Student: This site on the putative DNA-binding transcriptional regulator YafY mixes aromatic rings with arginines and acidic side chains. How can a small protein cover the rings while also satisfying the charges?

The target is: MRASRLLSLLLLLQTRERMTARQLAAELEVSVRTVYRDVESLSAAGVPVYADRGPDGGYRLLNGYRTRLTGLTATEAESLTLSALPGPASQLGLGDVLAAELKLMAALPPDLRTRASRIRERFHLDAPGWFRTPDDVPHLHAIADAVWNQHRIEVLYRRWRRPQQVTRHLEPLGVVLKAGSWYLIARPAPSDPPDTGTADSDTAGDAPDGIARDPRTYRVSRVLTLRALPGHFDRPHGFDLAAFWAAYAERFEADAYREHATVKLSPDGLTRSQILLPPTMARAALDTATPPGPDGWIHATLPIESVRHAHVEFLKLGADVEVIDPPHLRDMIADTARALAARYTPDHTRPTIGREDPRGG

The starting minibinder, 76 residues long, is: SDDDDIKRRYFTDENGNLYIVLQAKDGKALVRQIDGGARPLSFILEPDGDVVLLESDASDDEIEKVVEEVEKILEQ

Structure prediction before any mutation:
């Protein structure tokens, strides 16, 4: 979002000798104040933007700077082209993603442009699932604007516990798309003198200092109403949205998988484990696999959440897994296999119905 | 505080689905259906009752029912 606008700004200055802040604001469809901020961001990143003073003042790139984007390797250019998600970007209000992509392609050296075009011809990322309905997110654009402009917001939010409707005063830090759902990462705004706004008693300053202002996660589709508040807040220094999101569930993984199972896997079982088993179990299957025996089977030690969970997961592999330990899990698998076999084996105690002699048709 | 103090609990819903609940001291809890199919319900429950879905085909109504049961467990 912000990176895309900074690239557009740089491209405009590369292709035009000089542009005023008003011309840039008009072209980028933002305020003049936003252009000033963006120019500061480019300067901080080492882009030599020069501002002319006077009535014909404007911005230009100093000393023929025009190819810093061309420091990309072929692999990096290919990766940028593949990483674009036009549907989600349009939901955020980023304007015409196609136009922005064309401008980026125009800034690449010809050989890198050709490589990037070849990636677009051969690979397509489709974030929405085939048979999934996307969340209805009427407030996503306003939330994205508040994140970008660092405005506090007041939301009426439908949380998952009672009372279900609560008012929150938030400092929006970023948005994340995960599994077809948009999430707002925001921290509670600082306490103000009492007014008509209501703080949720579950989140009111019962916690030690610092914890009350830790970022929290909100599902955007459950924002019922939204109002931008006057003023501007400062982002926490060093807040890394992607790192925050990546760590969200990480600390629970070790405690979820405290038990282990020893198994044998066929060659097909090892391959299918990478698709059908949870990632923690799948990684361990490869990491602990012994060399294949004469029959091609390997031994592996897999973390499991419980014997009951492992029973369900290993049944996904059918006959391509054999549980060795623990004995109780092996017995559960064996009991299920016998029950399955009985359902598909002819019942020797039942008479055959509809037995036929051959007949001419 | 120490990361070591995660409380591990289980429950079975009215349909026989088994869940694990991992509660951290800061009030966050991982809730995951452990006998589910290809897309088992999995989410983080925030201290203020909000939910972050990690994996699910479940409807919001189904998730709300699970949250109600989890809150009973967390109050013990």
């Amino acid at each position: 979002m912000r990176a895309s606008r900074l690239l557009s700004l740089l491209l405009l200055l590369q292709t035009r000798e000089r542009m005023t802040a008003r011309q840039l604001a008009a072209e980028l469809e933002v305020s003049v104040r936003t252009v000033y901020r963006d120019v500061e961001s480019l300067s901080a990143a080492g882009v030599p933007v020069y501002a002319d003073r006077g009535p014909d003042g404007g911005y230009r790139l100093l000393n023929g700077y025009r190819t810093r984007l061309t420091g990309l390797t072929a692999t990096e250019a290919e990766s940028l082209t593949l990483s674009a998600l036009p549907g989600p970007a349009s939901q955020l209000g980023l304007g015409d993603v196609l136009a922005a992509e064309l401008k980026l392609m125009a800034a690449l050296p010809p050989d890198l442009r050709t490589r990037a075009s070849r990636i677009r011809e051969r690979f397509h990322l489709d974030a929405p699932g085939w048979f999934r309905t996307p969340d209805d997110v009427p407030h996503l654009h306003a939330i994205a604007d508040a994140v970008w402009n660092q405005h506090r917001i007041e939301v009426l939010y439908r949380r998952w516990r009672r009372p279900q409707q609560v008012t929150r005063h938030l400092e929006p830090l970023g948005v994340v798309l995960k599994a077809g759902s948009w999430y707002l990462i925001a921290r509670p705004a600082p306490s103000d003198p009492p007014d008509t706004g209501t703080a949720d008693s579950d989140t009111a300053g019962d916690a030690p200092d610092g914890i009350a202002r830790d970022p929290r996660t909100y599902r955007v589709s459950r924002v019922l109403t939204l109002r931008a508040l006057p003023g501007h807040f400062d982002r926490p220094h060093g807040f890394d949205l992607a790192a925050f999101w990546a760590a969200y569930a990480e600390r629970f993984e070790a405690d979820a998988y405290r038990e282990h199972a020893t198994v044998k896997l066929s060659p097909d079982g090892l391959t299918r484990s990478q698709i059908l088993l949870p990632p923690t179990m799948a990684r361990a299957a490869l990491d602990t696999a012994t060399p294949p025996g004469p029959d091609g089977w390997i031994h592996a030690t897999l973390p499991i959440e419980s014997v009951r969970h492992a029973h369900v997961e290993f049944l996904k592999l059918g006959a391509d897994v054999e549980v060795i330990d623990p004995p109780h899990l092996r017995d559960m698998i064996a009991d299920t296999a016998r029950a399955l076999a009985a359902r598909y084996t002819p019942d020797h105690t039942r008479p055959t119905i509809g037995r036929e002699d051959p007949r001419g048709g | 505080s120490d990361d070591d103090d995660i409380k591990r609990r289980y429950f079975t819903d009215e349909n026989g689905n088994l869940y694990i609940v991992l509660q951290a001291k800061d009030g966050k809890a991982l809730v995951r259906q452990i006998d589910g199919g290809a897309r088992p319900l999995s989410f983080i429950l925030e201290p203020d009752g909000d939910v972050v879905l990690l994996e699910s085909d479940a409807s919001d109504d189904e998730i709300e029912k699970v949250v109600e049961e989890v809150e009973k467990i967390l109050e013990q």

Tutor: We can compare mutants with the current lead, initially that starting design. All structures and binding effects here are inferred by computation, not observed.

Student: Take L18W with R32I. The binder's Leu18 rests against the target's Arg308, and its Arg32 forms a salt bridge with target Glu305.

Tutor: The calculation strongly disfavors this mutant and finds no reliable binding pose. A bulkier ring or a lost charge might contribute, but there are no new contacts to judge by.

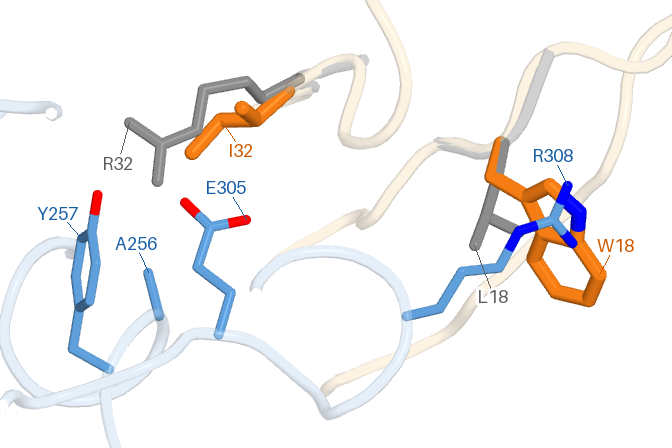
R32I and L18W laid onto the lead's pose near target Glu305 and Arg308, with old side chains gray, new ones orange and target residues blue. Here and below, any dashes link polar atoms that lie close in one sampled model; only those that persist from model to model count as bonds in the text.

Student: What about L30Y, V52M and V67T? Leu30 touches target Phe252, Val52 sits against target Thr217, Trp245 and Tyr248, and Val67 meets target Trp160.

Tutor: They are disfavored, and the binder's placement is uncertain. Methionine may be too long for valine's aromatic niche, though either companion could be responsible.

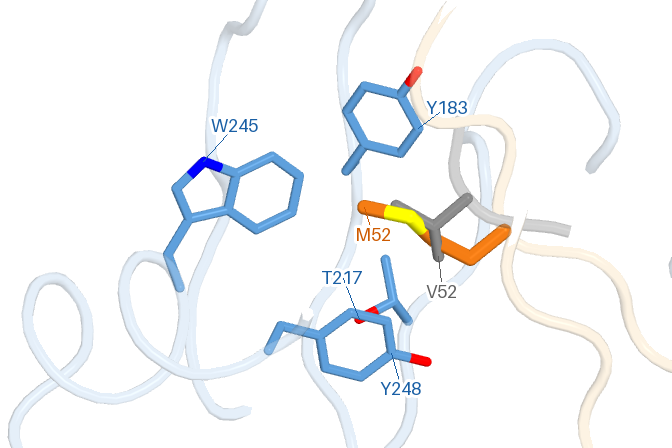
V52M among target Tyr183, Thr217, Trp245 and Tyr248.

Student: Suppose that valine changes as V52Y, alongside L22I and R32K. Leu22 contacts target Phe252, Asp255 and Ala256, and Arg32 pairs with target Glu305.

Tutor: This mutant is also disfavored, with no trustworthy pose. Tyrosine might crowd the same niche, but its effect isn't isolated.

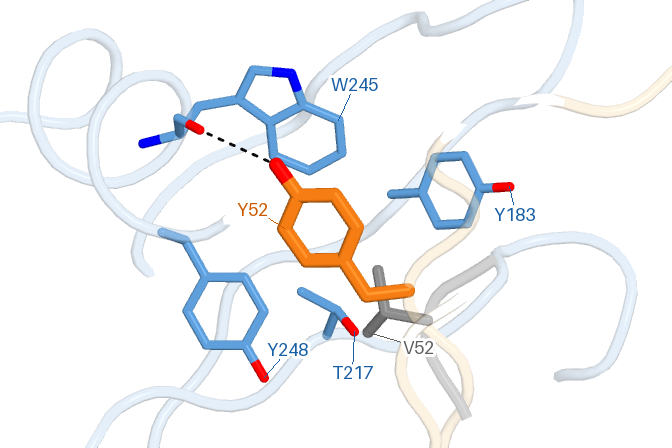
V52Y beside target Tyr183, Thr217, Trp245 and Tyr248.

Student: How do A24P, E46L and D48E fare? Ala24 touches target Phe252, and Glu46 hydrogen-bonds to target Tyr248. Asp48 pairs with target Arg168 and Arg216, while its backbone bonds to target Arg159.

Tutor: They are heavily disfavored, and no dependable complex emerges. Proline can disrupt a strand, and leucine cannot make glutamate's hydrogen bond, so both are plausible causes.

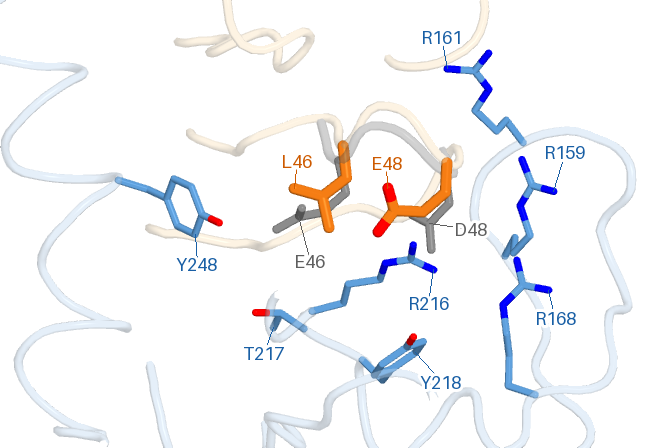
D48E and E46L near target Arg159, Arg168, Arg216 and Tyr248.

Student: Consider I34F, D35Q and E64T. In a binder loop, Ile34 touches target His309 and Asp35 pairs with target Arg308. On the helix, Glu64 bridges target Arg158 and Arg222 and leans on target Trp160.

Tutor: The calculation is indifferent, so the lead stays. Phe34 keeps the histidine contact, Gln35 meets target Val312, and Thr64 only grazes the tryptophan. Those salt bridges seem dispensable in this combination.

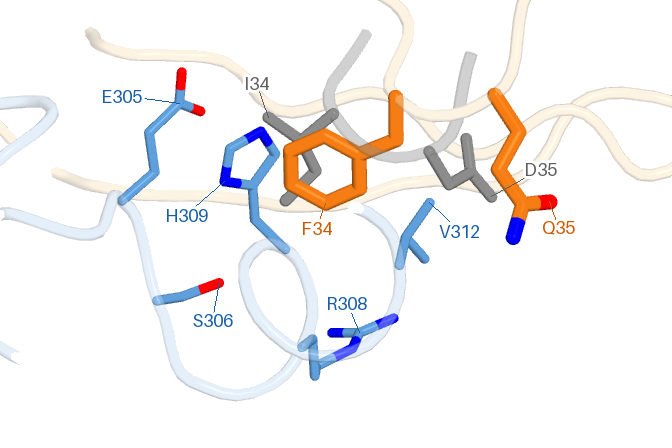
I34F and D35Q near target Arg308, His309 and Val312.

Student: And L22I, L30Y and D48N? Both binder leucines touch target Phe252, and Asp48 has its arginine partners on the target.

Tutor: That set is disfavored, without a credible pose. Neutralizing Asp48 may cost its salt bridges. However, L22I and L30Y each appear in an earlier disfavored mutant, which also weakens the case against the larger residues at binder position 52.

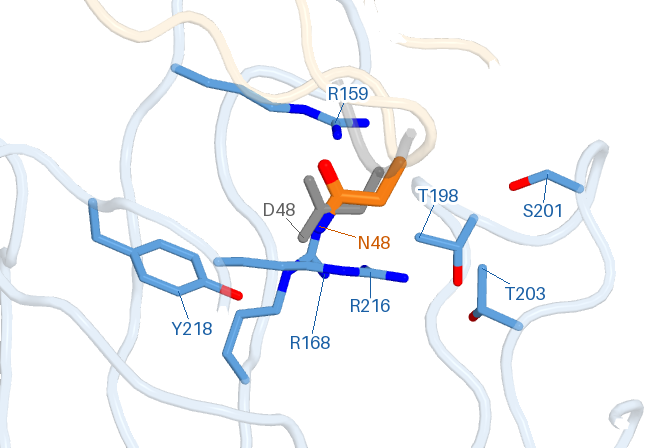
D48N near target Arg159, Arg168 and Arg216.

Student: What happens with I44M and E71D? Ile44 lies against target Tyr248, Ala249 and Phe252, and Glu71 forms a salt bridge with target Arg161.

Tutor: They are neither favored nor disfavored, and are not kept. Met44 touches the same residues and Asp71 retains the bridge, probably because each preserves the original chemical character.

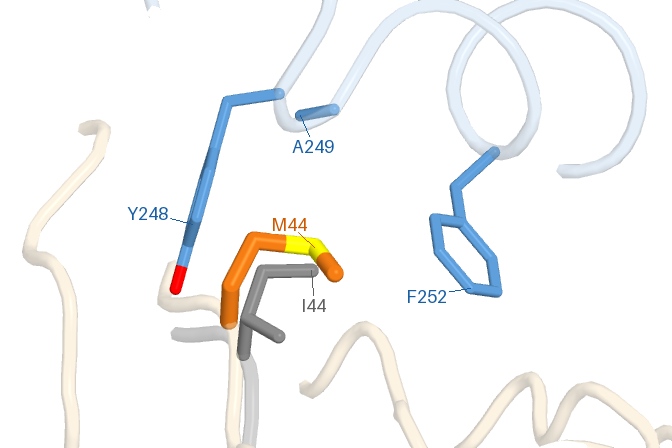
I44M against target Tyr248, Ala249 and Phe252.

Student: Now Y10I and G49Y, both on binder strands. Tyr10 just brushes target Glu305 and Ser306, as Gly49 does target Trp160 and Arg161.

Tutor: The result is about even, leaving the lead unchanged. Ile10 has no lasting contact, while Tyr49 makes a backbone hydrogen bond with target Trp160 and rests on target Arg161. Two hydrogen bonds and a salt bridge disappear elsewhere, perhaps cancelling the gain.

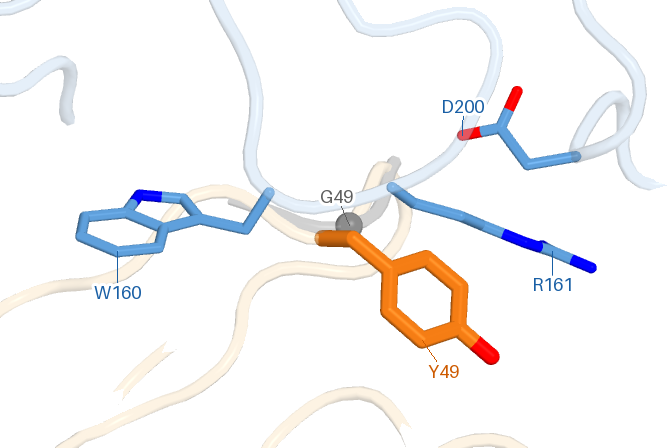
G49Y beside target Trp160 and Arg161.

Student: What of L30K with R32A? These replace the binder's leucine on target Phe252 and its arginine paired with target Glu305.

Tutor: The calculation shows no preference, and the lead holds. The binder shifts: both new residues touch target Phe252, Lys30 pairs with target Asp255, and binder Arg8 takes up target Glu305. That rearrangement may compensate for the missing arginine, although binder Ile6 and Leu18 lose their contacts.

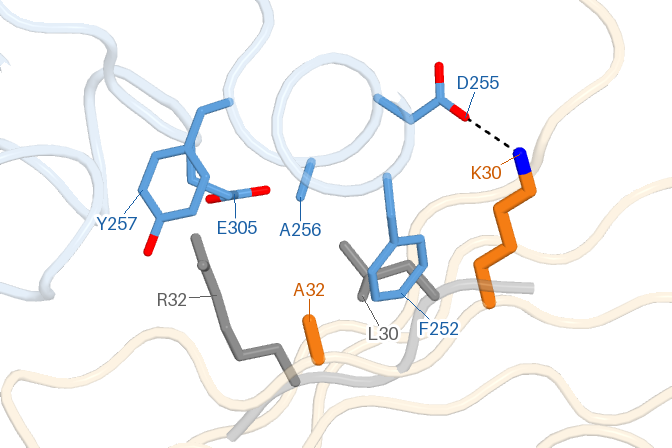
R32A and L30K near target Phe252, Asp255 and Glu305.

Student: Try L18I, R32H and E46Y. The old residues contact the target's Arg308, Glu305 and Tyr248, respectively.

Tutor: This mutant is strongly disfavored and cannot be placed reliably. Changes at binder Leu18 and Glu46 have each accompanied a large drop before, so either may be sensitive, but neither is tested alone.

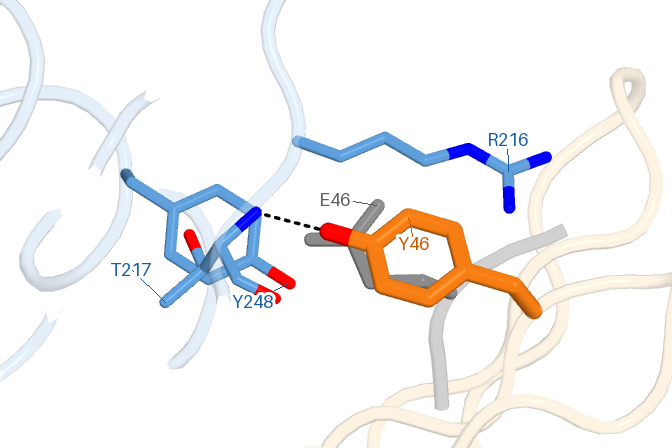
E46Y near target Arg216, Thr217 and Tyr248.

Student: How about L30E, Q33V and S42R? Leu30 sits on target Phe252, while the binder's Gln33 and Ser42 have no consistent contact.

Tutor: The calculation favors this mutant, which becomes the current lead. Arg42 forms a salt bridge with target Glu253 and a hydrogen bond to the backbone of target Ala249. Glu30 still touches the phenylalanine, Val33 skims target Glu305, and binder Arg32 also reaches target Glu253. Engaging that acid plausibly helps, though the three mutations share the credit.

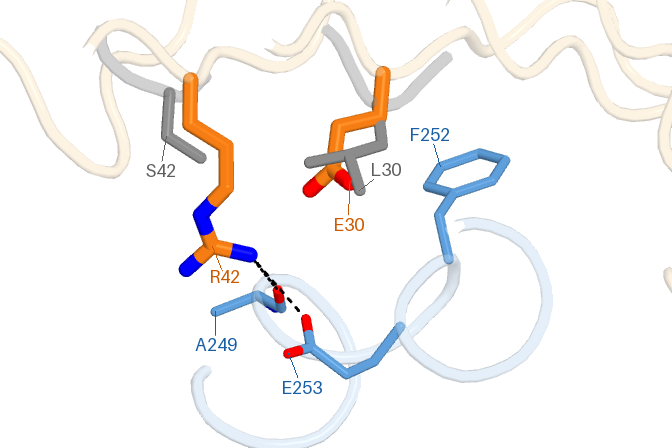
L30E and S42R beside target Ala249, Phe252 and Glu253.

Student: From that lead, take E30M, V33F and E71K. Glu30 touches target Phe252, Val33 lightly meets target Glu305, and Glu71 pairs with target Arg161.

Tutor: These are disfavored. Met30 keeps the ring contact, Phe33 finds no stable partner, and Lys71 rests on target Trp160 with no salt bridge. Binder Arg32 also loses target Glu253, and binder Arg42 loses its bond to the target backbone. These polar losses may outweigh new contacts elsewhere.

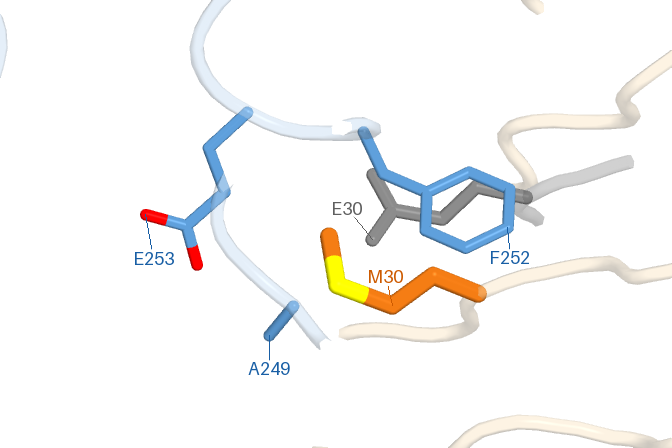
E30M near target Ala249, Phe252 and Glu253.

Student: And I34L, R42S and L45Q? Ile34 now lies against target Glu305 and Ser306, with a backbone bond to the serine. Arg42 engages target Ala249 and Glu253, and Leu45 scarcely reaches target Arg161.

Tutor: They are disfavored by a wide margin, with no convincing pose. Serine cannot replace arginine's salt bridge, which fits a useful role for binder Arg42, but the other mutations could disturb the loop or fold.

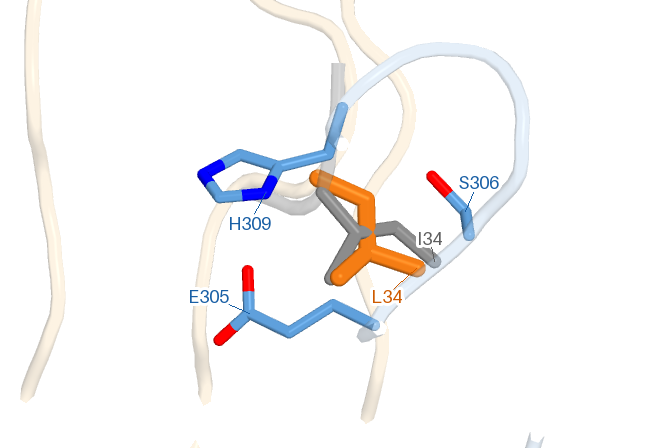
I34L laid onto the lead's pose near target Glu305, Ser306 and His309.

Student: What do L53I and A58L do? Leu53 hydrogen-bonds through its backbone to target Tyr183, and Ala58, in a binder loop, has no regular partner on the target.

Tutor: The pair is strongly favored by the calculation and joins the current lead. Ile53 keeps the same backbone bond, and Leu58 still makes no persistent contact, so the contacts don't explain the gain. Isoleucine's preference for strands might steady this segment, but that is conjecture.

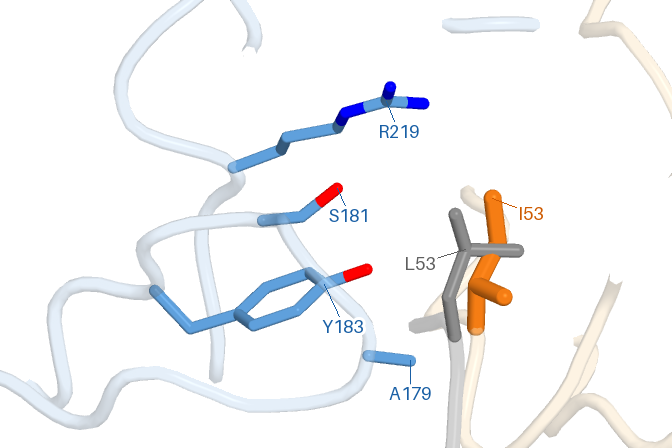
L53I near target Ala179, Ser181, Tyr183 and Arg219.

Student: Consider E30S with V52A. Glu30 contacts target Phe252, and Val52 nestles among target Tyr183, Thr217, Trp245 and Tyr248.

Tutor: The calculation disfavors them. Ser30 still touches the phenylalanine, but Ala52 no longer reaches target Trp245. An underfilled niche is a reasonable explanation, although E30S may contribute.

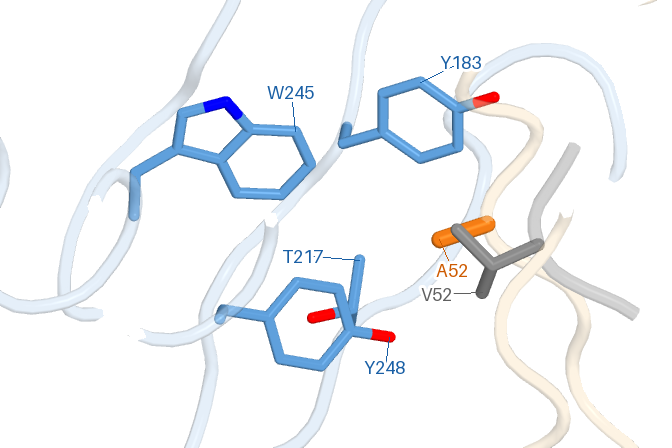
V52A among target Tyr183, Thr217, Trp245 and Tyr248.

Student: Which design comes out best overall?

Tutor: The one carrying L30E, Q33V, S42R, L53I and A58L. It is strongly favored over the start, and its interface is predicted with confidence.

Its sequence is: SDDDDIKRRYFTDENGNLYIVLQAKDGKAEVRVIDGGARPLRFILEPDGDVVILESDLSDDEIEKVVEEVEKILEQ

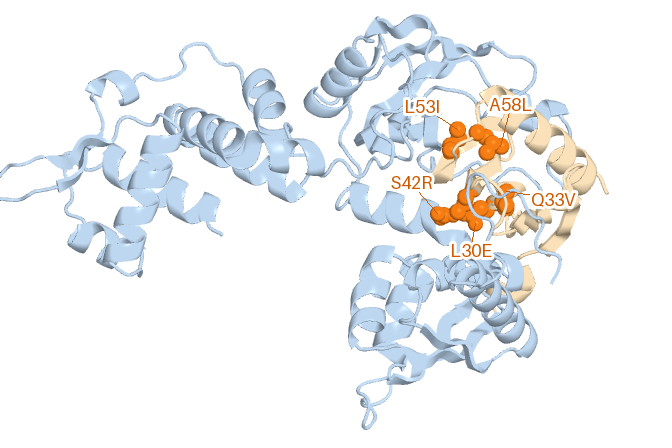
The final complex, with the target pale blue, the binder pale orange and the side chains that differ from the start as orange spheres.

Student: So what does this target want from a binder?

Tutor: The predictions favor aliphatic side chains over the target's rings. The binder's Ile6, Leu22 and Ala24 cover target Phe252, its Ile44, Val52 and Leu54 cover the patch around target Trp245 and Tyr248, and its Val51 and Ile63 meet target Trp160. They also favor binder Ile53, bonded through its backbone to target Tyr183, together with binder Leu58.

Around that packing, the preferred design supplies complementary polar groups. Arginines at binder positions 32 and 42 face target Glu253, with glutamate at 30 and valine at 33 alongside. Binder Glu46 bonds to target Tyr248, and an acid at binder position 71 pairs with target Arg161.

The predictions lean against enlarging or shrinking binder Val52, replacing its Leu18, Arg42, Glu46 or Asp48, putting proline into a strand, or reversing the charge at 71. Each caution comes from combined mutations, so it marks a likely risk rather than an isolated cause.